# Interface edits in a minibinder against a Rhizobiaceae DUF4174 protein

The target was a DUF4174 domain-containing protein from Rhizobiaceae.

Target sequence: MLKSLMTEIFGVGPHPEETSGNLHDLQWEKRVLVIFADPAGFKSDTQLHVLMGDKDALRHRDLAIFTVDGNDVRPEFGSDVVPQAHTLRKELACAPGTFALVLVGKDGHVKSRFDDVVDPDVLFAEIDSMPMRQAEIQR

Starting minibinder: GAQAVRETEAQIRTLKMMLAMFQRQLATGSAPKEPTKDKIRAVKFAIKVSKRNLVRVRREERAERAAAGLPP

Modelled complex:
């Protein structure tokens, strides 16, 4: 199996069906926002709260959101696939113990990293500046 | 809709109570100073964004009522 960032991030989830297709499809289907929780969980809960205040804006941008909390990954929005925490930490180079927010494009590459909570409008502007997003809007 | 307005209003009330709690903890020294300042910044930020969301969801609810022929 060819290894891309998205393929290594999205392992086999609890879904019974299947297979290699869902990881590949997600790579070209979704932008991925990974919230690495701070130990107390306060920054990660705050970040998720402000993002979920406008779910239509998330859907419009094909955004999937996951929270990594210790060894657990929670699918918060936009995807049923559950990647493994150790894979996400390895591929996104995020050490445990601090909050981090990582945006992964549809091509599977990291586009932005943040070490504190981010206004959703800033995040959406980052996404809207991407060439693939601009092509989607022009269609 | 009307439910989104009520939920956003309730969220802002909860965030304001949390802010008051963290501000008291900072003032009394009952919690570590720098983590408590970080929580205050994050909650103030969440209140700001939620108030902006409230303006938007109120506007959307008014448009939904108008489209359905309901009074303003």
């Amino acid at each position: 199996m060819l290894k891309s960032l998205m393929t290594e991030i999205f392992g086999v989830g609890p879904h019974p069906e299947e297979t290699s297709g869902n990881l590949h499809d997600l790579q070209w289907e979704k932008r991925v926002l990974v919230i690495f929780a701070d130990p107390a969980g306060f920054k990660s809960d705050t970040q998720l709260h402000v993002l979920m205040g406008d779910k239509d804006a998330l859907r419009h941008r094909d955004l999937a959101i996951f929270t990594v909390d210790g060894n657990d990954v929670r699918p918060e929005f936009g995807s049923d696939v559950v990647p493994q925490a150790h894979t996400l930490r390895k591929e996104l180079a995020c050490a445990p113990g601090t909050f981090a927010l990582v945006l992964v494009g549809k091509d599977g590459h990291v586009k932005s990293r943040f070490d504190d909570v981010v206004d959703p409008d800033v995040l959406f502007a980052e996404i809207d500046s991407m060439p693939m997003r601009q092509a989607e809007i022009q269609r | 809709g009307a439910q989104a307005v009520r939920e956003t209003e309730a969220q802002i009330r909860t965030l304001k109570m949390m802010l008051a709690m963290f501000q008291r903890q900072l003032a009394t020294g009952s919690a570590p100073k720098e983590p408590t300042k970080d929580k205050i910044r994050a909650v103030k930020f969440a209140i700001k964004v939620s108030k902006r969301n409230l303006v938007r969801v109120r506007r959307e609810e008014r448009a939904e009522r108008a489209a359905a022929g309901l009074p303003p």

All structures and outcomes here were predicted by computation, and none was measured in an experiment.

## Step 1: p.Arg56Lys

Predicted affinity for the p.Arg56Lys variant went down. On binder helix 2, Arg56 had hydrogen-bonded to the backbone of target Gly53 and lain against target Asp54, forming a salt bridge. The lysine variant could not be placed reliably on the target. Since lysine kept the charge, arginine's reach and broad hydrogen-bonding group probably mattered. The starting sequence remained the working design.

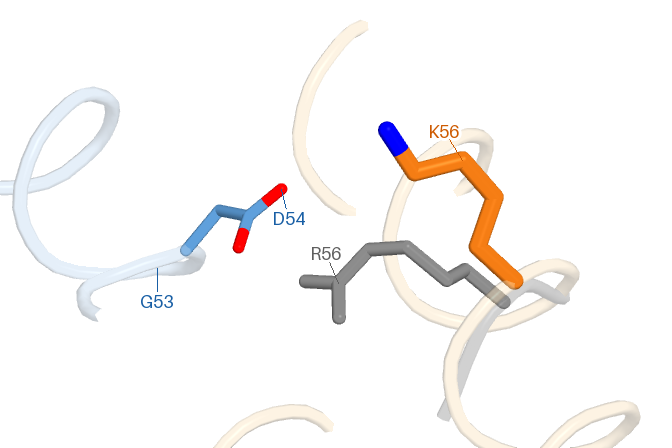
The p.Arg56Lys edit, with the old side chain in gray, the new one in orange and target Gly53 and Asp54 in blue. The close-ups each come from a single predicted structure, whose polar contacts are dashed; only those that persist from model to model count as bonds in the text.

## Step 2: p.Gln11Thr

With p.Gln11Thr, the modelled complex seemed more loosely bound. Gln11, on binder helix 1, had rested against target His49. Threonine gave no dependable binding geometry, so its contacts could not explain the decline. The edit was dropped.

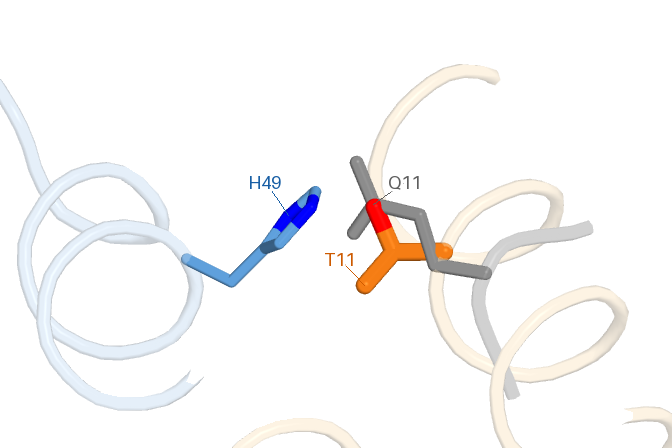
The p.Gln11Thr edit beside target His49.

## Step 3: p.Gln11Ser

Carrying p.Gln11Ser, the binder was predicted to bind far better than the working design. Serine replaced glutamine's packing against target His49 with a hydrogen bond, while binder Ser50 lost its own hydrogen bond to that histidine. Either the new bond or the smaller side chain could have been responsible. Ser11 was carried forward.

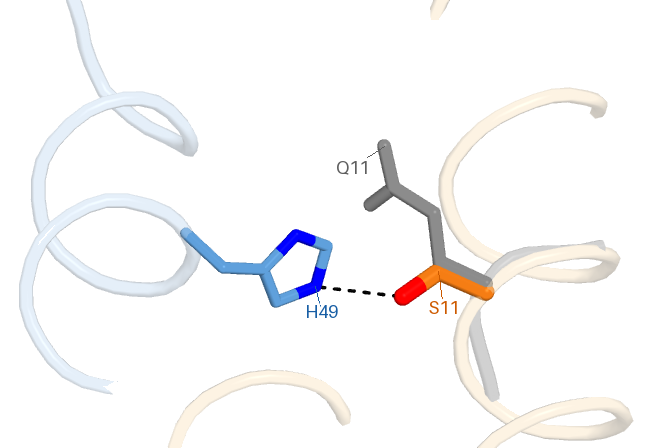
The p.Gln11Ser edit beside target His49.

## Step 4: p.Val49Met

In the p.Val49Met variant, predicted recognition of the target was poorer than in the working design. Binder Val49, on helix 2, had nestled against target Val50 and Pro120, whereas methionine touched Val50 and Asp119. Binder Asn53 gained contact with target Gly53, but binder Arg52 stopped packing against target Asp121. The longer side chain may have disturbed a compact fit, and valine stayed.

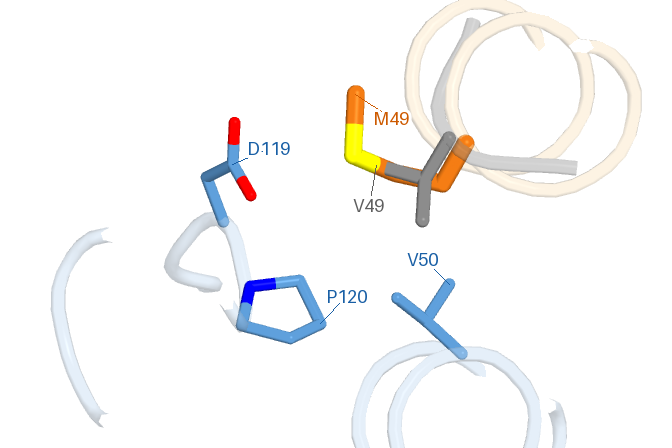
The p.Val49Met edit with target Val50, Asp119 and Pro120.

## Step 5: p.Ser50His

Predicted affinity fell sharply with p.Ser50His. Ser50, on binder helix 2, had only grazed target His49, and the histidine variant had no trustworthy placement. There may have been too little room for a ring so close to the target helix. Serine was retained.

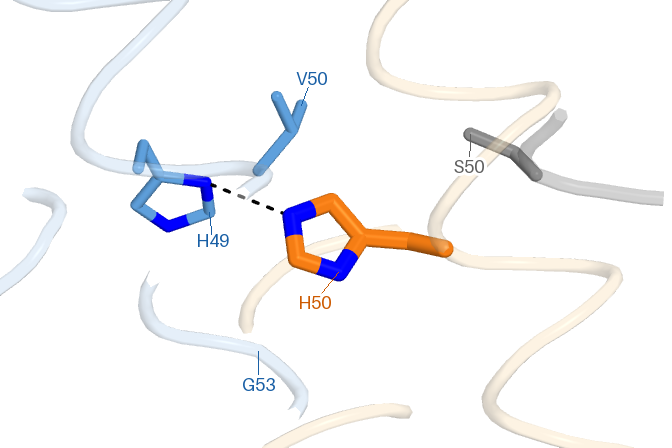
The p.Ser50His edit with target His49, Val50 and Gly53.

## Step 6: p.Arg52Thr

With p.Arg52Thr, the computed complex seemed much more loosely bound. Arg52, on binder helix 2, had formed salt bridges with target Asp119 and Asp121 and leaned against the latter. The variant's binding geometry was uncertain, but short, neutral threonine could not have supplied that charge pairing. The edit was rejected.

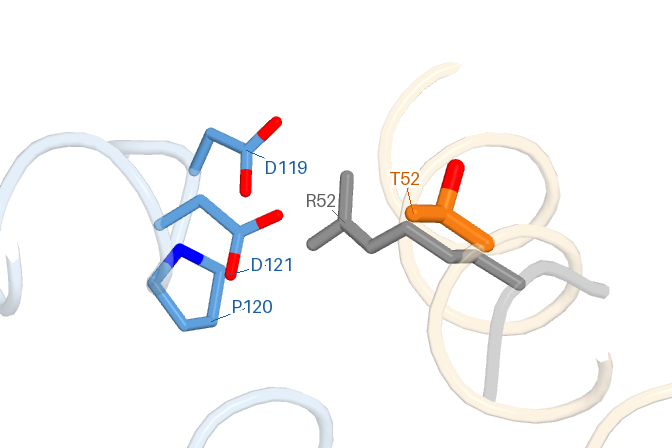
The p.Arg52Thr edit with target Asp119, Pro120 and Asp121.

## Step 7: p.Ser11Gly

Carrying p.Ser11Gly, the binder was expected to bind about as well as the working design. Glycine gave up the hydrogen bond to target His49 and made no persistent contact in its place. This suggested that serine's advantage over glutamine and threonine came mostly from being small. Ser11 stayed.

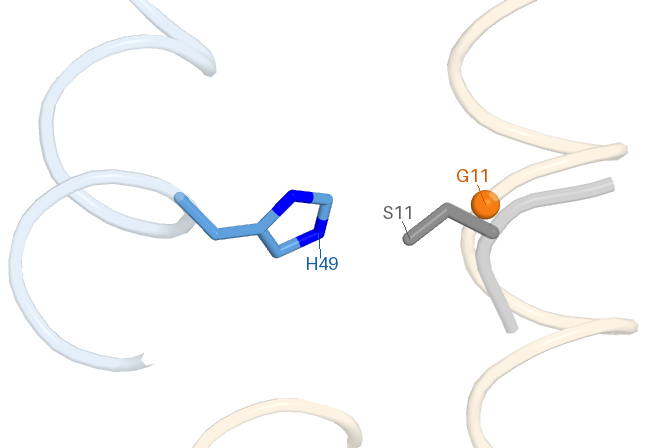
The p.Ser11Gly edit beside target His49.

## Step 8: p.Asn53His

Modelled recognition of the target was poorer in the p.Asn53His variant. Asn53, on binder helix 2, had just brushed target Val50 and Gly53. Histidine hydrogen-bonded to the target's Gly53 backbone and packed against its Asp54, but binder Arg56 lost those same interactions while gaining a salt bridge to target Asp121. Binder Phe45 also lost contact with target Val50. The histidine apparently competed with a well-placed neighbour, and it was not kept.

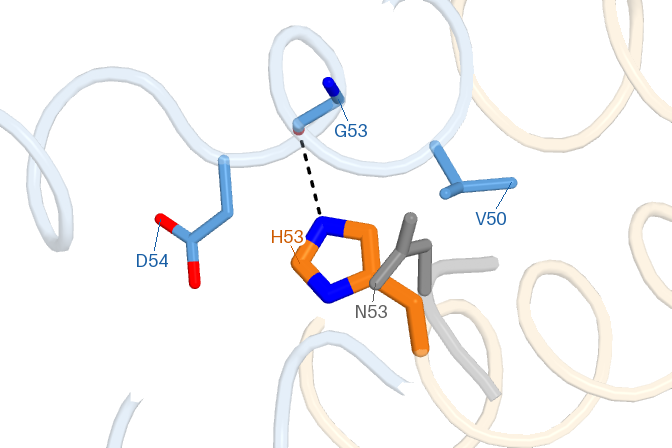
The p.Asn53His edit with target Val50, Gly53 and Asp54.

## Step 9: p.Val43Thr

Predicted affinity for the p.Val43Thr variant went up. Val43, on binder helix 2, had packed against target Phe42, while the similarly sized but more polar threonine hardly reached that ring. The contacts did not explain the gain. Thr43 joined Ser11 in the working design.

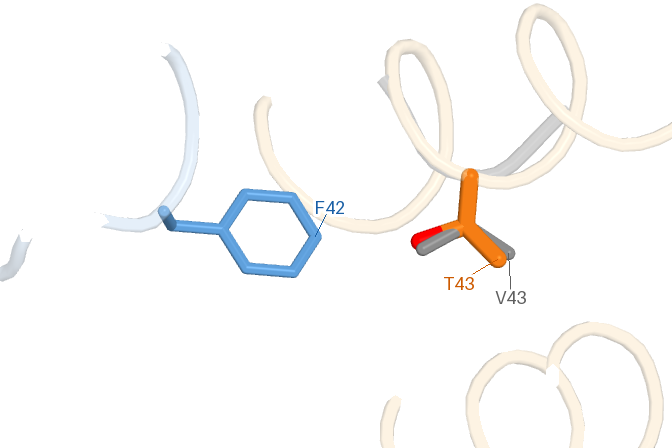
The p.Val43Thr edit beside target Phe42.

## Step 10: p.Met21Lys

With p.Met21Lys, the modelled complex seemed about as tightly bound as before. Neither side chain at this helix 1 position made lasting contact with the target, which probably explained why the added charge was tolerated. Methionine stayed.

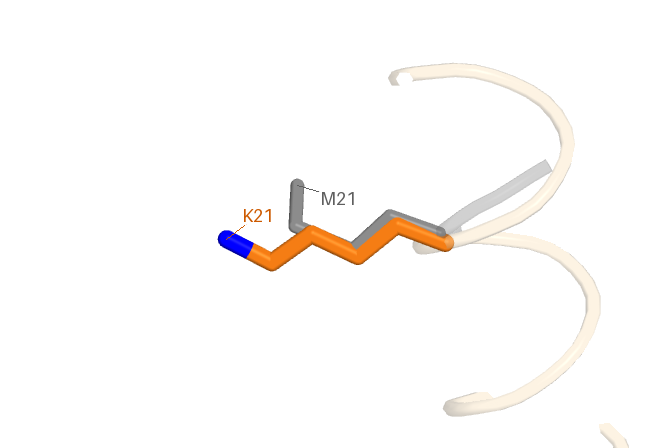
The p.Met21Lys edit, with no target residue near enough to be drawn.

## Step 11: p.Arg52Glu

Carrying p.Arg52Glu, the binder was predicted to bind far worse than the working design. No reliable arrangement of the complex emerged. Glutamate put a negative charge where arginine had paired with target Asp119 and Asp121, presumably turning attraction into repulsion. The edit was discarded.

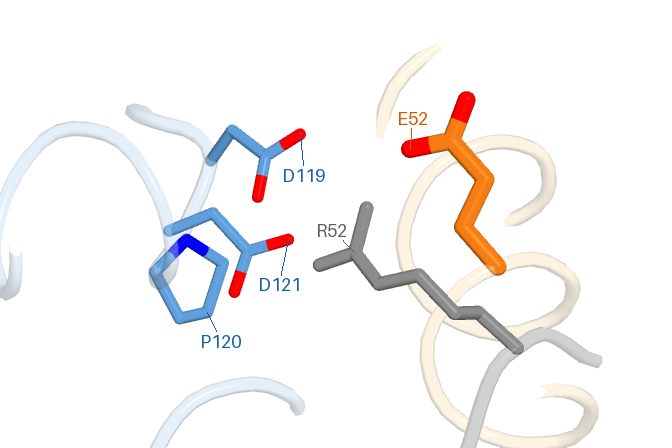
The p.Arg52Glu edit with target Asp119, Pro120 and Asp121.

## Step 12: p.Arg52Ala

In the p.Arg52Ala variant, computed recognition of the target was much poorer, and the binder's placement was again uncertain. Alanine added neither bulk nor an opposing charge, so simply losing arginine's interactions with target Asp119 and Asp121 seemed enough to do the damage. Arg52 was retained.

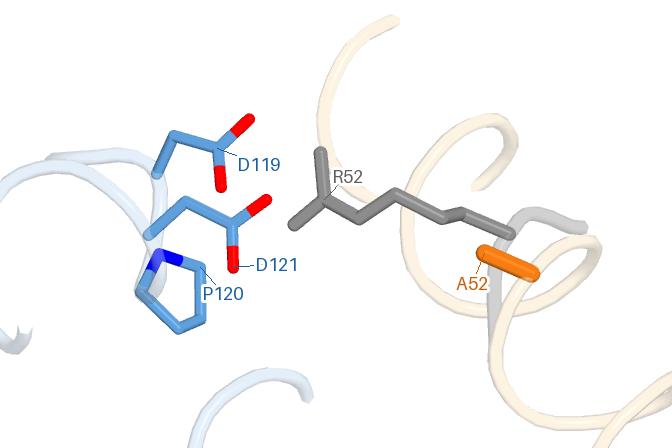
The p.Arg52Ala edit with target Asp119, Pro120 and Asp121.

## Step 13: p.Thr43Ile

Predicted affinity dropped with p.Thr43Ile. Isoleucine restored the packing against target Phe42 that threonine had largely given up. Valine and isoleucine had now both pressed on this ring and both ranked below threonine, suggesting that a light touch or a polar group suited the position better. Thr43 stayed.

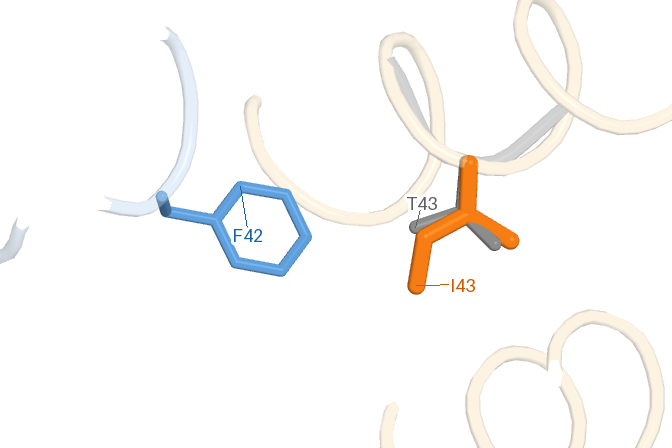
The p.Thr43Ile edit beside target Phe42.

## Step 14: p.Ser11Gln

With p.Ser11Gln, the predicted complex seemed far more loosely bound. This reversion exchanged the hydrogen bond to target His49 for the original packing contact. Because glycine had managed without that bond, glutamine's bulk was the likelier problem. The working design kept serine.

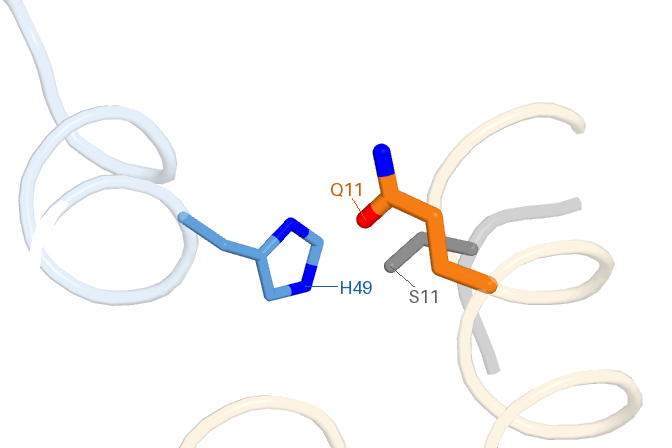
The p.Ser11Gln edit beside target His49.

## Step 15: p.Leu15Lys

Carrying p.Leu15Lys, the binder was expected to bind worse than the working design. At this helix 1 position, leucine and lysine alike only skimmed target His49, so the contacts offered no clear reason. Leucine was retained.

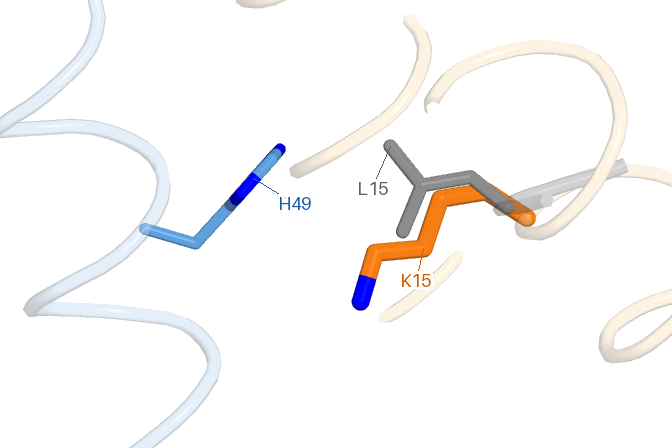
The p.Leu15Lys edit beside target His49.

## Step 16: p.Lys39Arg

In the p.Lys39Arg variant, predicted recognition roughly equalled that of the working design. Both side chains lay against target Phe42 from binder helix 2, and either long, positively charged residue seemed able to cover the ring. Lys39 stayed.

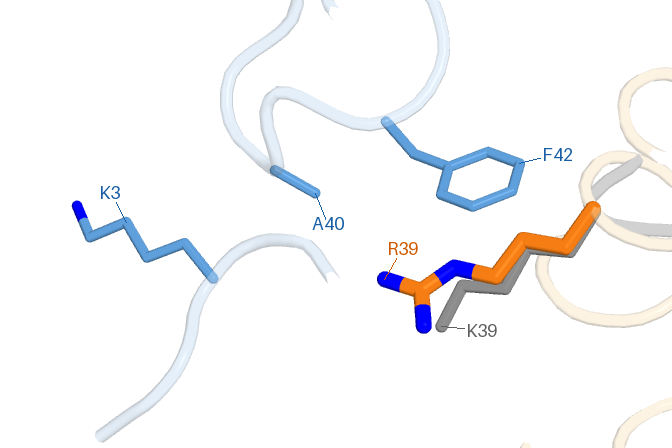
The p.Lys39Arg edit, with the old binder overlaid on the new pose and target Lys3, Ala40 and Phe42 drawn.

## Step 17: p.Phe22Leu

Predicted affinity for the p.Phe22Leu variant stayed about the same. Phe22, on binder helix 1, had rested against target Phe42, while leucine made only marginal contact. That aromatic pairing therefore looked dispensable, although the edit was not adopted.

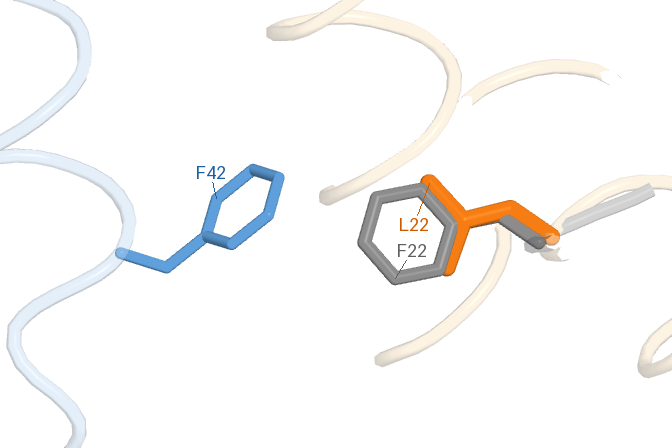
The p.Phe22Leu edit beside target Phe42.

## Step 18: p.Ala42Leu

With p.Ala42Leu, the modelled complex seemed much more tightly bound. Ala42, on binder helix 2, had touched only target Phe42. Leucine kept that contact and also reached target Lys43 and Val117, probably filling space that alanine's methyl group had left open and burying more nonpolar surface. Leu42 entered the working design.

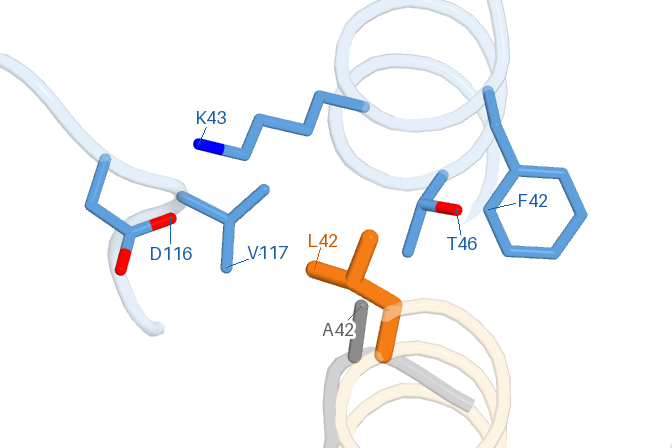
The p.Ala42Leu edit with target Phe42, Lys43, Thr46, Asp116 and Val117.

## Step 19: p.Arg52Leu

Carrying p.Arg52Leu, the binder was predicted to bind worse than the working design. Leucine lost the salt bridges to target Asp119 and Asp121 and found no stable contact of its own. Binder Phe45 also lost its packing against target Thr46 and Val118. Hydrophobic bulk seemed a poor substitute for charge at this acidic patch, and Arg52 stayed.

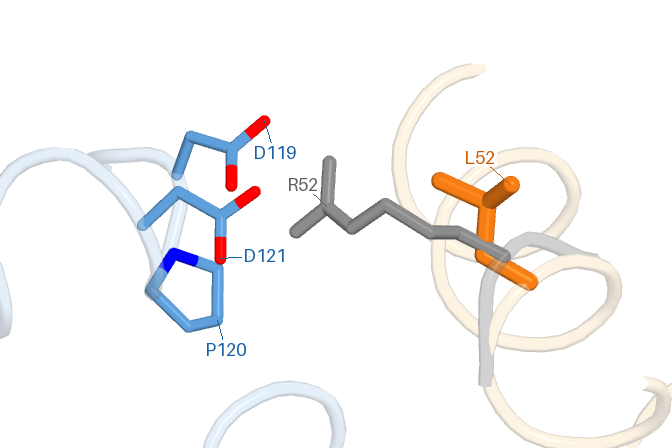
The p.Arg52Leu edit with target Asp119, Pro120 and Asp121.

## What this target wanted from a binder

The best design of the series combined p.Gln11Ser, p.Val43Thr and p.Ala42Leu. It was predicted to bind far better than the start, and its interface was modelled with confidence.

Final sequence: GAQAVRETEASIRTLKMMLAMFQRQLATGSAPKEPTKDKIRLTKFAIKVSKRNLVRVRREERAERAAAGLPP

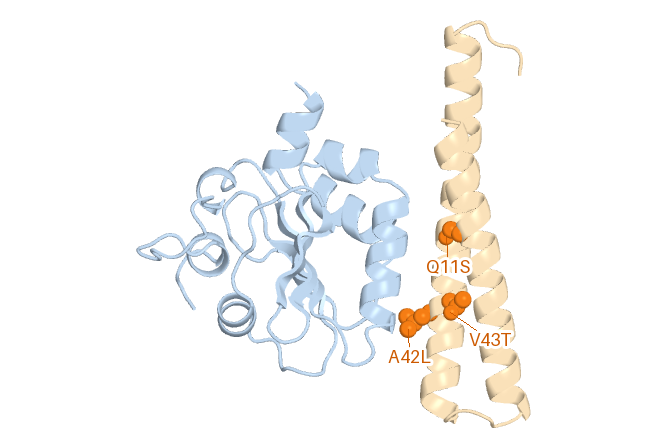
The whole final complex, with the target in pale blue, the binder in pale orange and the side chains that differ from the start as orange spheres.

The predictions favored an interface carried mainly by binder helix 2, with arginines facing the target's aspartates. Binder Arg52 paired with target Asp119 and Asp121 and outranked threonine, glutamate, alanine and leucine. Binder Arg56 engaged target Gly53 and Asp54, where even lysine fell short.

For packing, they favored leucine over alanine at binder position 42 and compact valine over methionine at 49. Between these, binder Phe45 covered target Thr46, Val50 and Val117 through Asp119. Binder Arg41 formed a salt bridge with target Asp116, though it sat near the like-charged target Lys43. Neither Phe45 nor Arg41 was edited, so their importance went untested. Binder Met18, Phe22 and Lys39 surrounded target Phe42, with leucine tolerated at 22 and arginine at 39.

Near target His49, the predictions favored small binder residues: serine or glycine at 11, and serine over histidine at 50. They also argued against lysine at binder position 15, valine or isoleucine in place of threonine at 43, and histidine at 53, whose new contacts came with the loss of existing ones.